# Mutations in a minibinder against a HicA family toxin

The target is a bacterial type II toxin-antitoxin system HicA family toxin.

Target sequence: MMIPKNLSGPELLKILAPFGYEVVRQKGSHIRIKTNRNGSHSETIPNHKPLREGTLHKILKNIADHFGMKKQDLEKLLFDNK

Starting minibinder: MSREEFEEEVYRVLKELAANRKNLSDELEARLRGIVMRMVEMGFTLEEAKRFVRRLLRRAKREGNPDLRAVLMFFFMLVPTIYRRRAANQ

Predicted starting complex, target first:
Amino acid sequence: MMIPKNLSGPELLKILAPFGYEVVRQKGSHIRIKTNRNGSHSETIPNHKPLREGTLHKILKNIADHFGMKKQDLEKLLFDNK
Amino acid sequence: MSREEFEEEVYRVLKELAANRKNLSDELEARLRGIVMRMVEMGFTLEEAKRFVRRLLRRAKREGNPDLRAVLMFFFMLVPTIYRRRAANQ
Repeated sequence: MMIPKNLSGPELLKILAPFGYEVVRQKGSHIRIKTNRNGSHSETIPNHKPLREGTLHKILKNIADHFGMKKQDLEKLLFDNK
Repeated sequence: MSREEFEEEVYRVLKELAANRKNLSDELEARLRGIVMRMVEMGFTLEEAKRFVRRLLRRAKREGNPDLRAVLMFFFMLVPTIYRRRAANQ
């Protein structure tokens, strides 16, 4: 399964909940999320649909880097877990 | 204990923990880290550990247990964290 092409920011936030990400602030069209799992890490997710492909890949890379995993493994875990 | 028996034990334990709680906690994280350390002691390679947790994830999905699936997603994330830390300390 490839990354969904029509994924919204709120949908991504819901998918990230198992990793401890919660909303800490929302400013206009951006959502700030934070996890304390494996140390503290924050990201900003645009609150619109669809997320730009480059933005989604960057967010996923940053999250994967935080947890010390390959981006491909994170993508499979989030989107190809049947 | 065999790897098969270990897999069944881990699934049973995590299924019970997931049923009794809805949120991540420091205690759950510590328990999961302990399980990864047991896998290291049993000789699991990183790839074997990843396959182990993926098998549990598929099982939880087939059983329709989203709470356990969330726990297992976090478990999967911890695997590379611990294996990477060990490599850095050696």

All structures and outcomes here are computed, with each effect judged by how a modelled interface scores and none confirmed by experiment.

## Trial 1: E29K and M73Q

Binder E29, on helix 2, forms a salt bridge with target R37, while binder M73, on helix 4, rests against target P18, F19 and L77. Mutating both is predicted to be strongly deleterious, so the starting sequence remains the working design. The binder can no longer be placed with confidence. Charge reversal beside an arginine and a polar amide in a hydrophobic patch are both plausible causes.

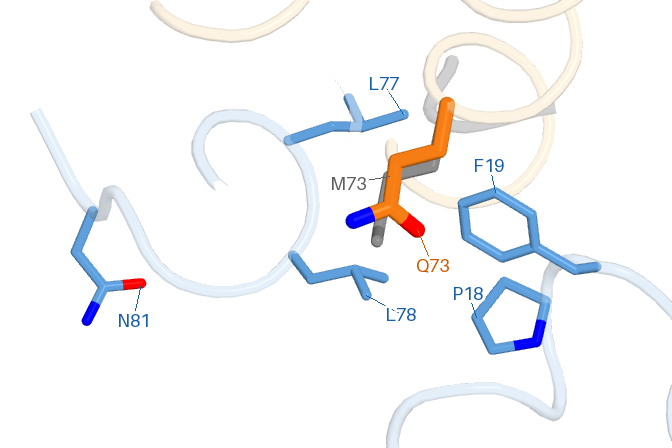
M73Q with target P18, F19, L77 and L78, showing the old side chain in gray, the new in orange and target residues in blue. The close-ups each come from a single predicted structure, whose polar contacts are dashed; the text goes by what most predictions agree on, which may be fewer bonds.

## Trial 2: M39A and R54F

Binder M39, on helix 2, has no consistent target contact, and R54, on helix 3, only grazes target D73, K76 and L77. The pair is superior by the score and enters the working design. A39 remains out of contact, but F54 lies against target K76 and L77, and binder F76 now reaches target D73. An aromatic ring probably suits the leucine and the lysine's hydrocarbon stem better than a positive charge does, though neither mutation is tested alone.

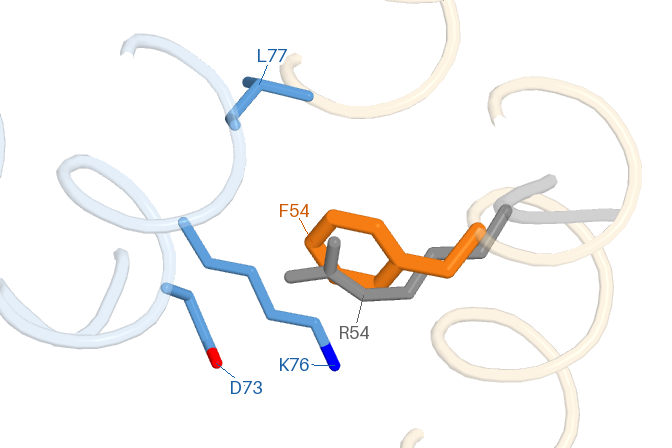
R54F with target D73, K76 and L77.

## Trial 3: R69K and R85H

On binder helix 4, R69 hydrogen-bonds to the backbone of target N81, while R85 has no lasting contact. The pair is predicted to be neutral and is not kept. Neither new residue engages the target. Binder K61 loses its bond to the backbone of target K82, and binder L24 gains contact with target P18. The arginine's hydrogen bond appears dispensable.

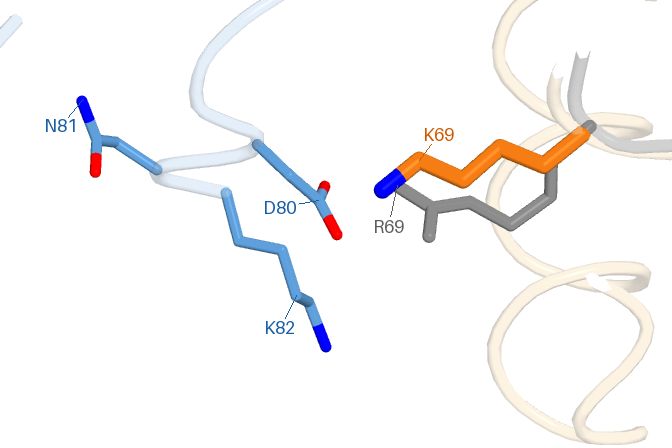
R69K with target D80, N81 and K82.

## Trial 4: E29T

This mutation replaces the binder glutamate paired with target R37 by a short, uncharged side chain. Computed binding falls sharply, and E29 stays. No reliable binding arrangement emerges. Because the mutation stands alone, it suggests that the salt bridge helps to anchor the binder.

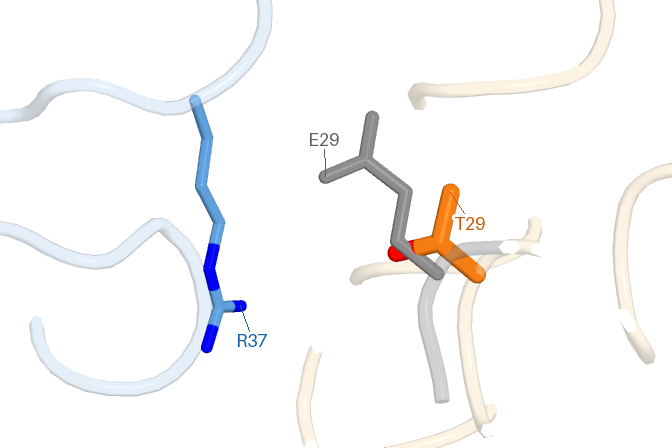
E29T with target R37.

## Trial 5: R69L

Binder R69, bonded to the backbone of target N81, becomes leucine. This is expected to hurt and is dropped. L69 makes no stable contact, and binder K61 loses its hold on target K82. Since lysine also gives up the arginine's bond without a net cost, the problem may be a hydrophobic side chain near the target's polar tail.

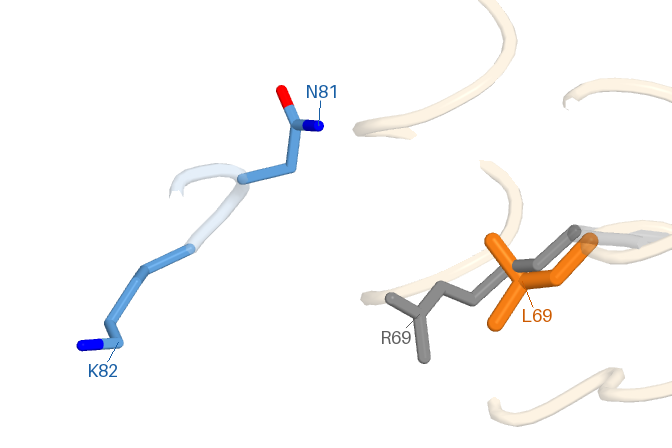
R69L with target N81 and K82.

## Trial 6: F54L and F74W

Binder F54 covers target K76 and L77, and F74, on binder helix 4, leans on target R37. The variant is far inferior by the score, so both phenylalanines stay. Its position on the target is uncertain. Leucine may cover too little surface, or tryptophan may crowd the arginine, but the effects cannot be separated.

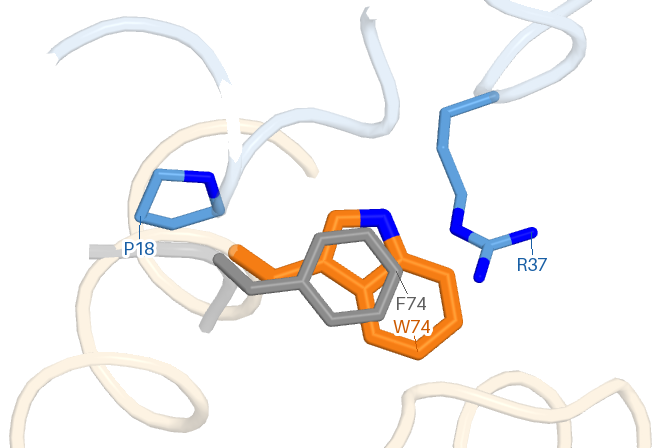
F74W with target P18 and R37.

## Trial 7: E29Y and K50H

Binder E29 pairs with target R37, and binder K50, on helix 3, forms a salt bridge with target D73 close to target K70. The mutations are predicted to be highly deleterious and are discarded. The model finds no convincing complex. Losing the glutamate could suffice, as in trial 4, so this says little about histidine.

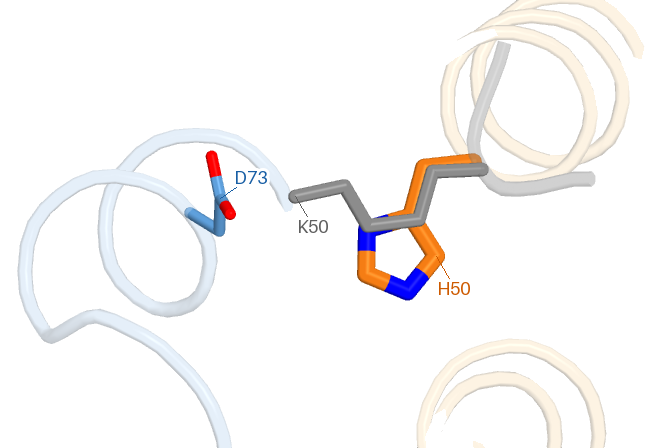
K50H with target D73.

## Trial 8: L24M and R58K

Binder loop residue L24 brushes target A17 to G20 and R37, while R58, on binder helix 3, sits near the similarly charged target K76. Computed binding is essentially unchanged, and neither mutation is kept. M24 contacts target P18 and makes a backbone hydrogen bond to target R37, while K58 stays clear of the target. These apparent improvements do not explain the flat result.

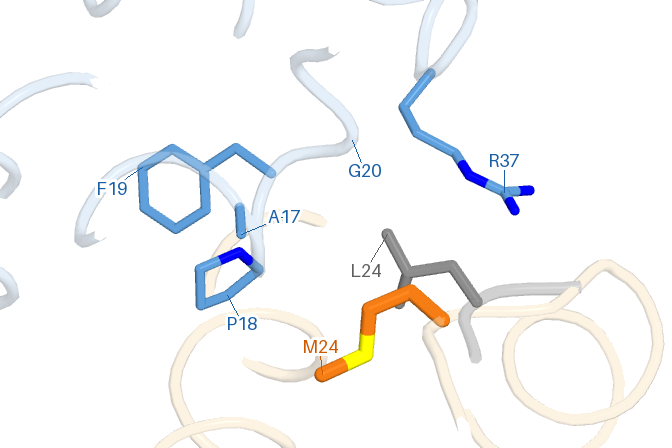
L24M with target A17, P18, F19, G20 and R37.

## Trial 9: L24A, D26E and K50V

Binder L24 lies at the interface edge, D26 on helix 2 forms a second salt bridge with target R37, and binder K50 pairs with target D73. The combination is expected to hurt badly and is set aside. No dependable placement remains. Valine cannot form a salt bridge, and the longer acid may meet the arginine poorly, but no single mutation can be blamed.

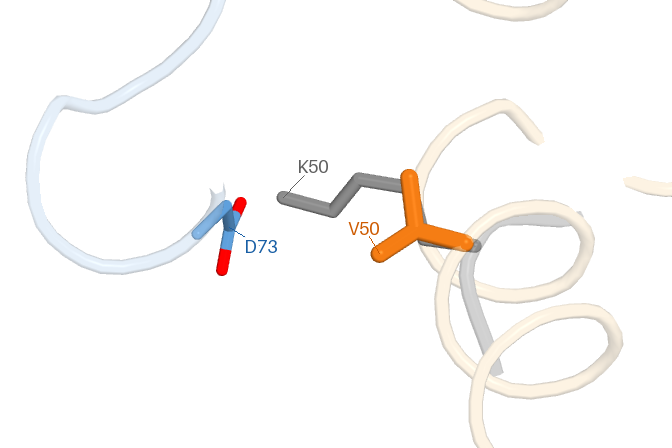
K50V with target D73.

## Trial 10: A70F

Binder A70, on helix 4, offers only a methyl side chain to target P18. With phenylalanine, computed binding goes up, and A70F joins the working design. The ring spans target A17 and P18. Binder L24 also settles against that proline, although binder K61 loses contact with target N81. The gain probably comes from covering more of this nonpolar surface.

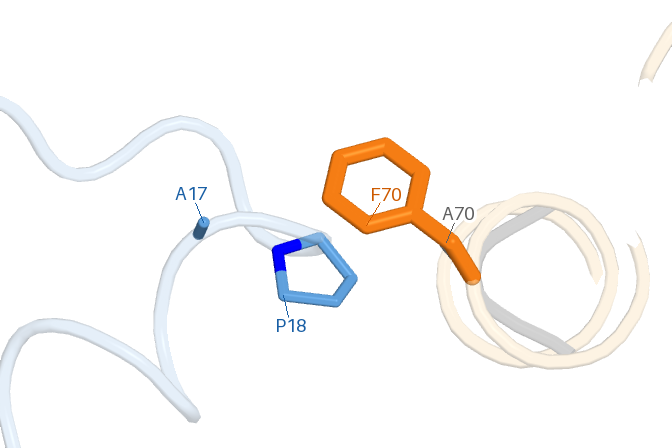
A70F with target A17 and P18.

## Trial 11: F76L

Binder F76, on helix 4, touches target M69, D73 and L77. Leucine is inferior by the score, so F76 stays. Of those partners, the smaller side chain retains only target L77, suggesting that the position needs the ring's reach as well as its hydrophobicity.

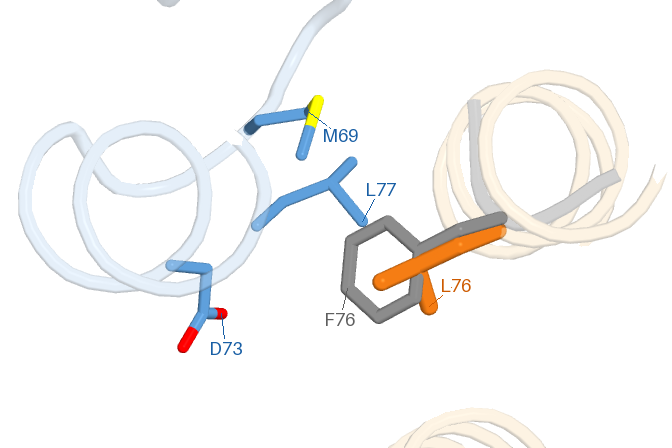
F76L with target M69, D73 and L77.

## Trial 12: F74K

Binder F74 lies against target R37. Replacing it with lysine is predicted to be strongly deleterious, and the ring is retained. K74 touches target P18 but brings a positive charge close to target R37, which loses its salt bridge with binder D26. Binder L24 and M77 also lose contacts. Repulsion and the missing ring probably unsettle the arginine's surroundings together.

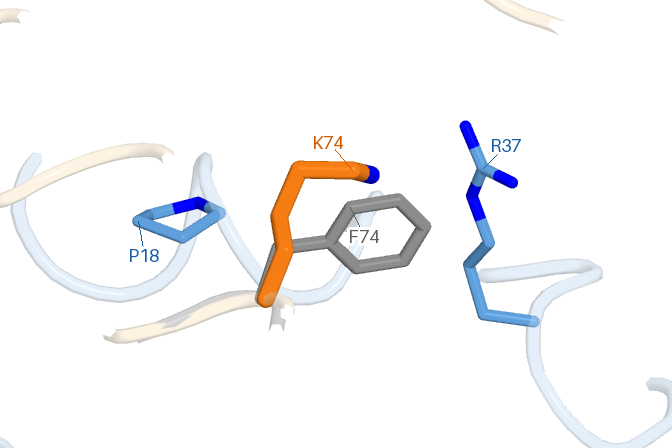
F74K with target P18 and R37.

## Trial 13: E29Y, R69S and F70V

Binder E29 pairs with target R37, binder R69 bonds to target N81, and binder F70 covers target A17 and P18. Computed binding drops steeply, leaving the working design unchanged. The modelled complex is too uncertain to read contacts from. The missing glutamate is again a likely cause, perhaps compounded by the smaller valine.

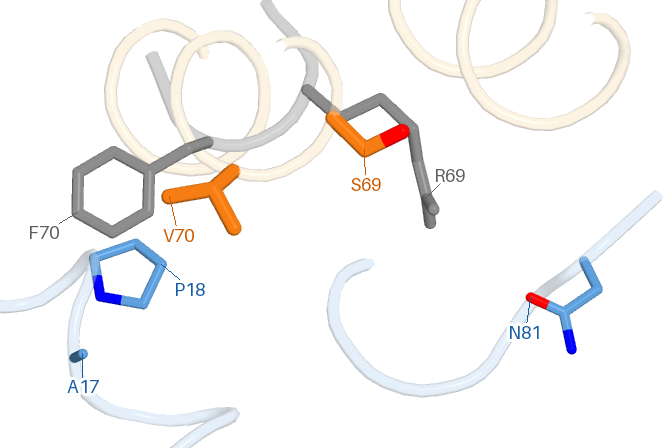
F70V and R69S with target A17, P18 and N81.

## Trial 14: E29R and T81S

Binder E29 offsets the charge of target R37, and T81, on binder helix 4, contacts target N38 and F67. The variant is far inferior by the score and is dropped. It has no trustworthy docking position. Two facing arginines would be expected to repel, which obscures any effect of removing the threonine's methyl group.

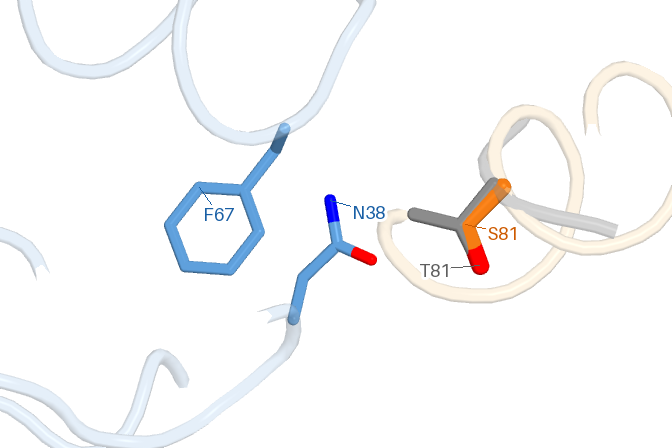
T81S, laid onto the working design's pose, with target N38 and F67.

## Trial 15: F54Y and L57I

On binder helix 3, F54 rests on target K76 and L77, while binder L57 skims target L77 and N81. The pair is expected to hurt and is not kept. Y54 holds only target K76, I57 stays marginal, and binder F76 and M77 lose target D73 and M69, respectively. The added hydroxyl or the isoleucine's branching may shift the neighbouring packing.

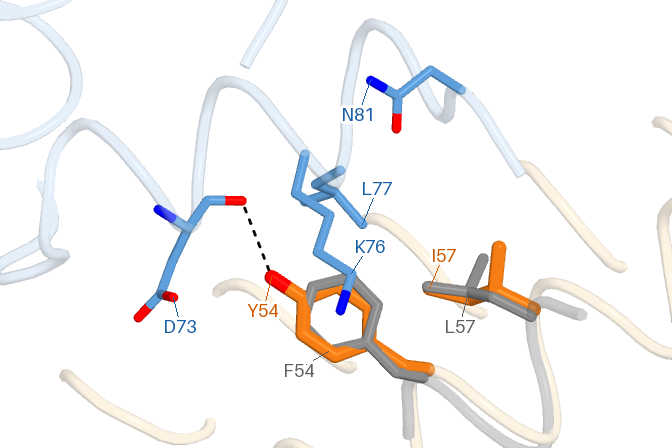
F54Y and L57I with target D73, K76, L77 and N81.

## Trial 16: F70M and F76V

Binder F70 covers target A17 and P18, and binder F76 spans target M69, D73 and L77. Removing both rings sends computed binding far down, so both stay. M70 keeps only target P18, and V76 only target L77. Lost nonpolar coverage is the likely reason, in agreement with trials 10 and 11.

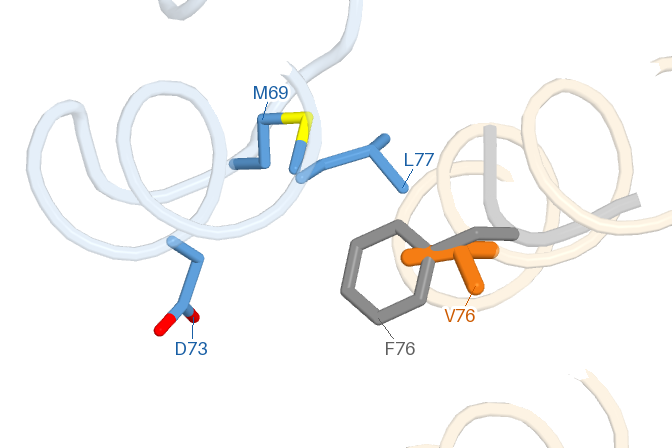
F76V with target M69, D73 and L77.

## Trial 17: R84K

Binder R84, late in helix 4, lies over G68 in a target loop. Lysine is predicted to be neutral and is not adopted. It preserves the contact and adds a hydrogen bond to that glycine's backbone, so either long, basic side chain seems adequate.

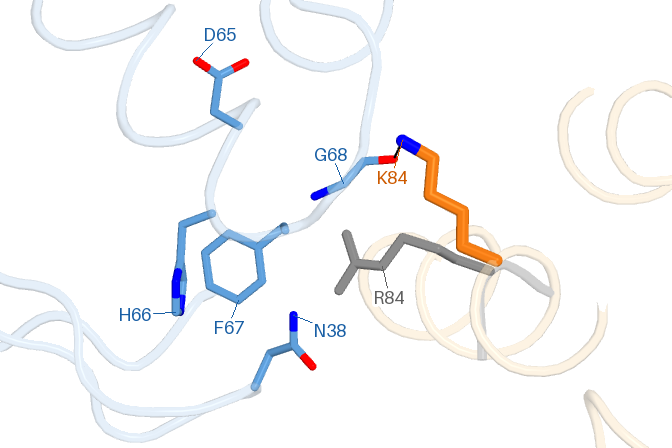
R84K with target N38, D65, H66, F67 and G68.

## Trial 18: S25T

Binder loop residue S25 makes only glancing contact with target R37. Threonine is about equal by the score, and the working design keeps serine. T25 remains just as peripheral, which probably explains the tolerance. Binder R84 gains a bond to the backbone of target G68 without evident benefit.

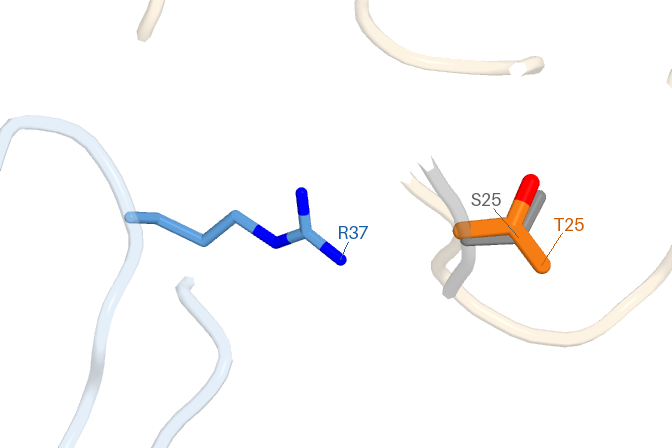
S25T with target R37.

## Trial 19: S25T, R69Q and P80V

Binder S25 grazes target R37, binder R69 bonds to target N81, and P80, within binder helix 4, touches target M69. The combination is predicted to be beneficial, and all three mutations are kept. T25 stays peripheral, Q69 has no regular contact, and V80 still meets target M69. Binder M77 gains contact with target R37, and binder R84 bonds to the backbone of target G68. Since S25T alone is neutral and yields that same bond, the other mutations are likelier contributors. Replacing proline may regularize the helix, but that effect is not isolated.

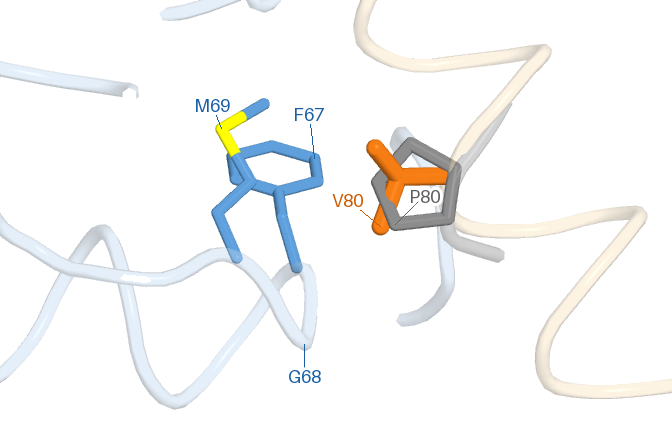
P80V with target F67, G68 and M69.

## The design with S25T, M39A, R54F, R69Q, A70F and P80V

The design from trial 19 is the best overall, far superior to the start by the score and with a confidently predicted interface.

Final sequence: MSREEFEEEVYRVLKELAANRKNLTDELEARLRGIVMRAVEMGFTLEEAKRFVFRLLRRAKREGNPDLQFVLMFFFMLVVTIYRRRAANQ

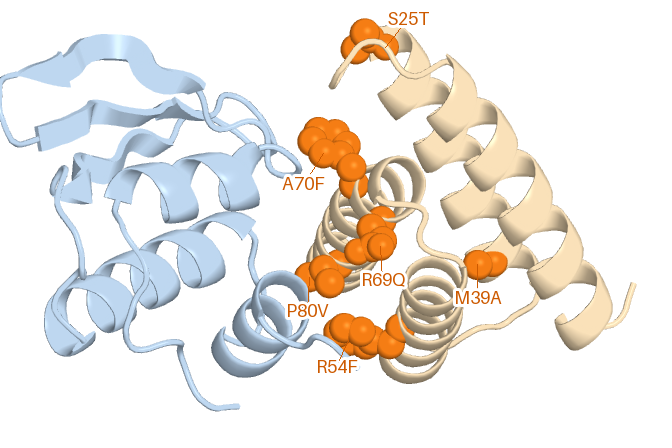
The final complex, with the target pale blue, the binder pale orange and side chains that differ from the start as orange spheres.

## What the predictions favor

The predictions favor surrounding target R37 with the acids D26 and E29 and the ring of F74 from the binder. Single mutations support E29 and F74, while the case for D26 is less direct.

They also favor broad hydrophobic coverage. Binder F70 covers target A17 and P18, binder F54 covers target K76 and L77, and binder F76 reaches target M69, D73 and L77. Binder M73, M77, V80 and T81 complete this face, and binder K50 pairs with target D73, though none of these five is tested alone. At the rim, binder positions 24, 25, 58 and 84 accept conservative mutations, and position 69 seems best kept polar.

The changes to avoid are losing the acid at binder position 29, placing positive charge beside target R37, and shrinking the interface phenylalanines. An extra hydrogen bond at the edge is not by itself expected to raise affinity.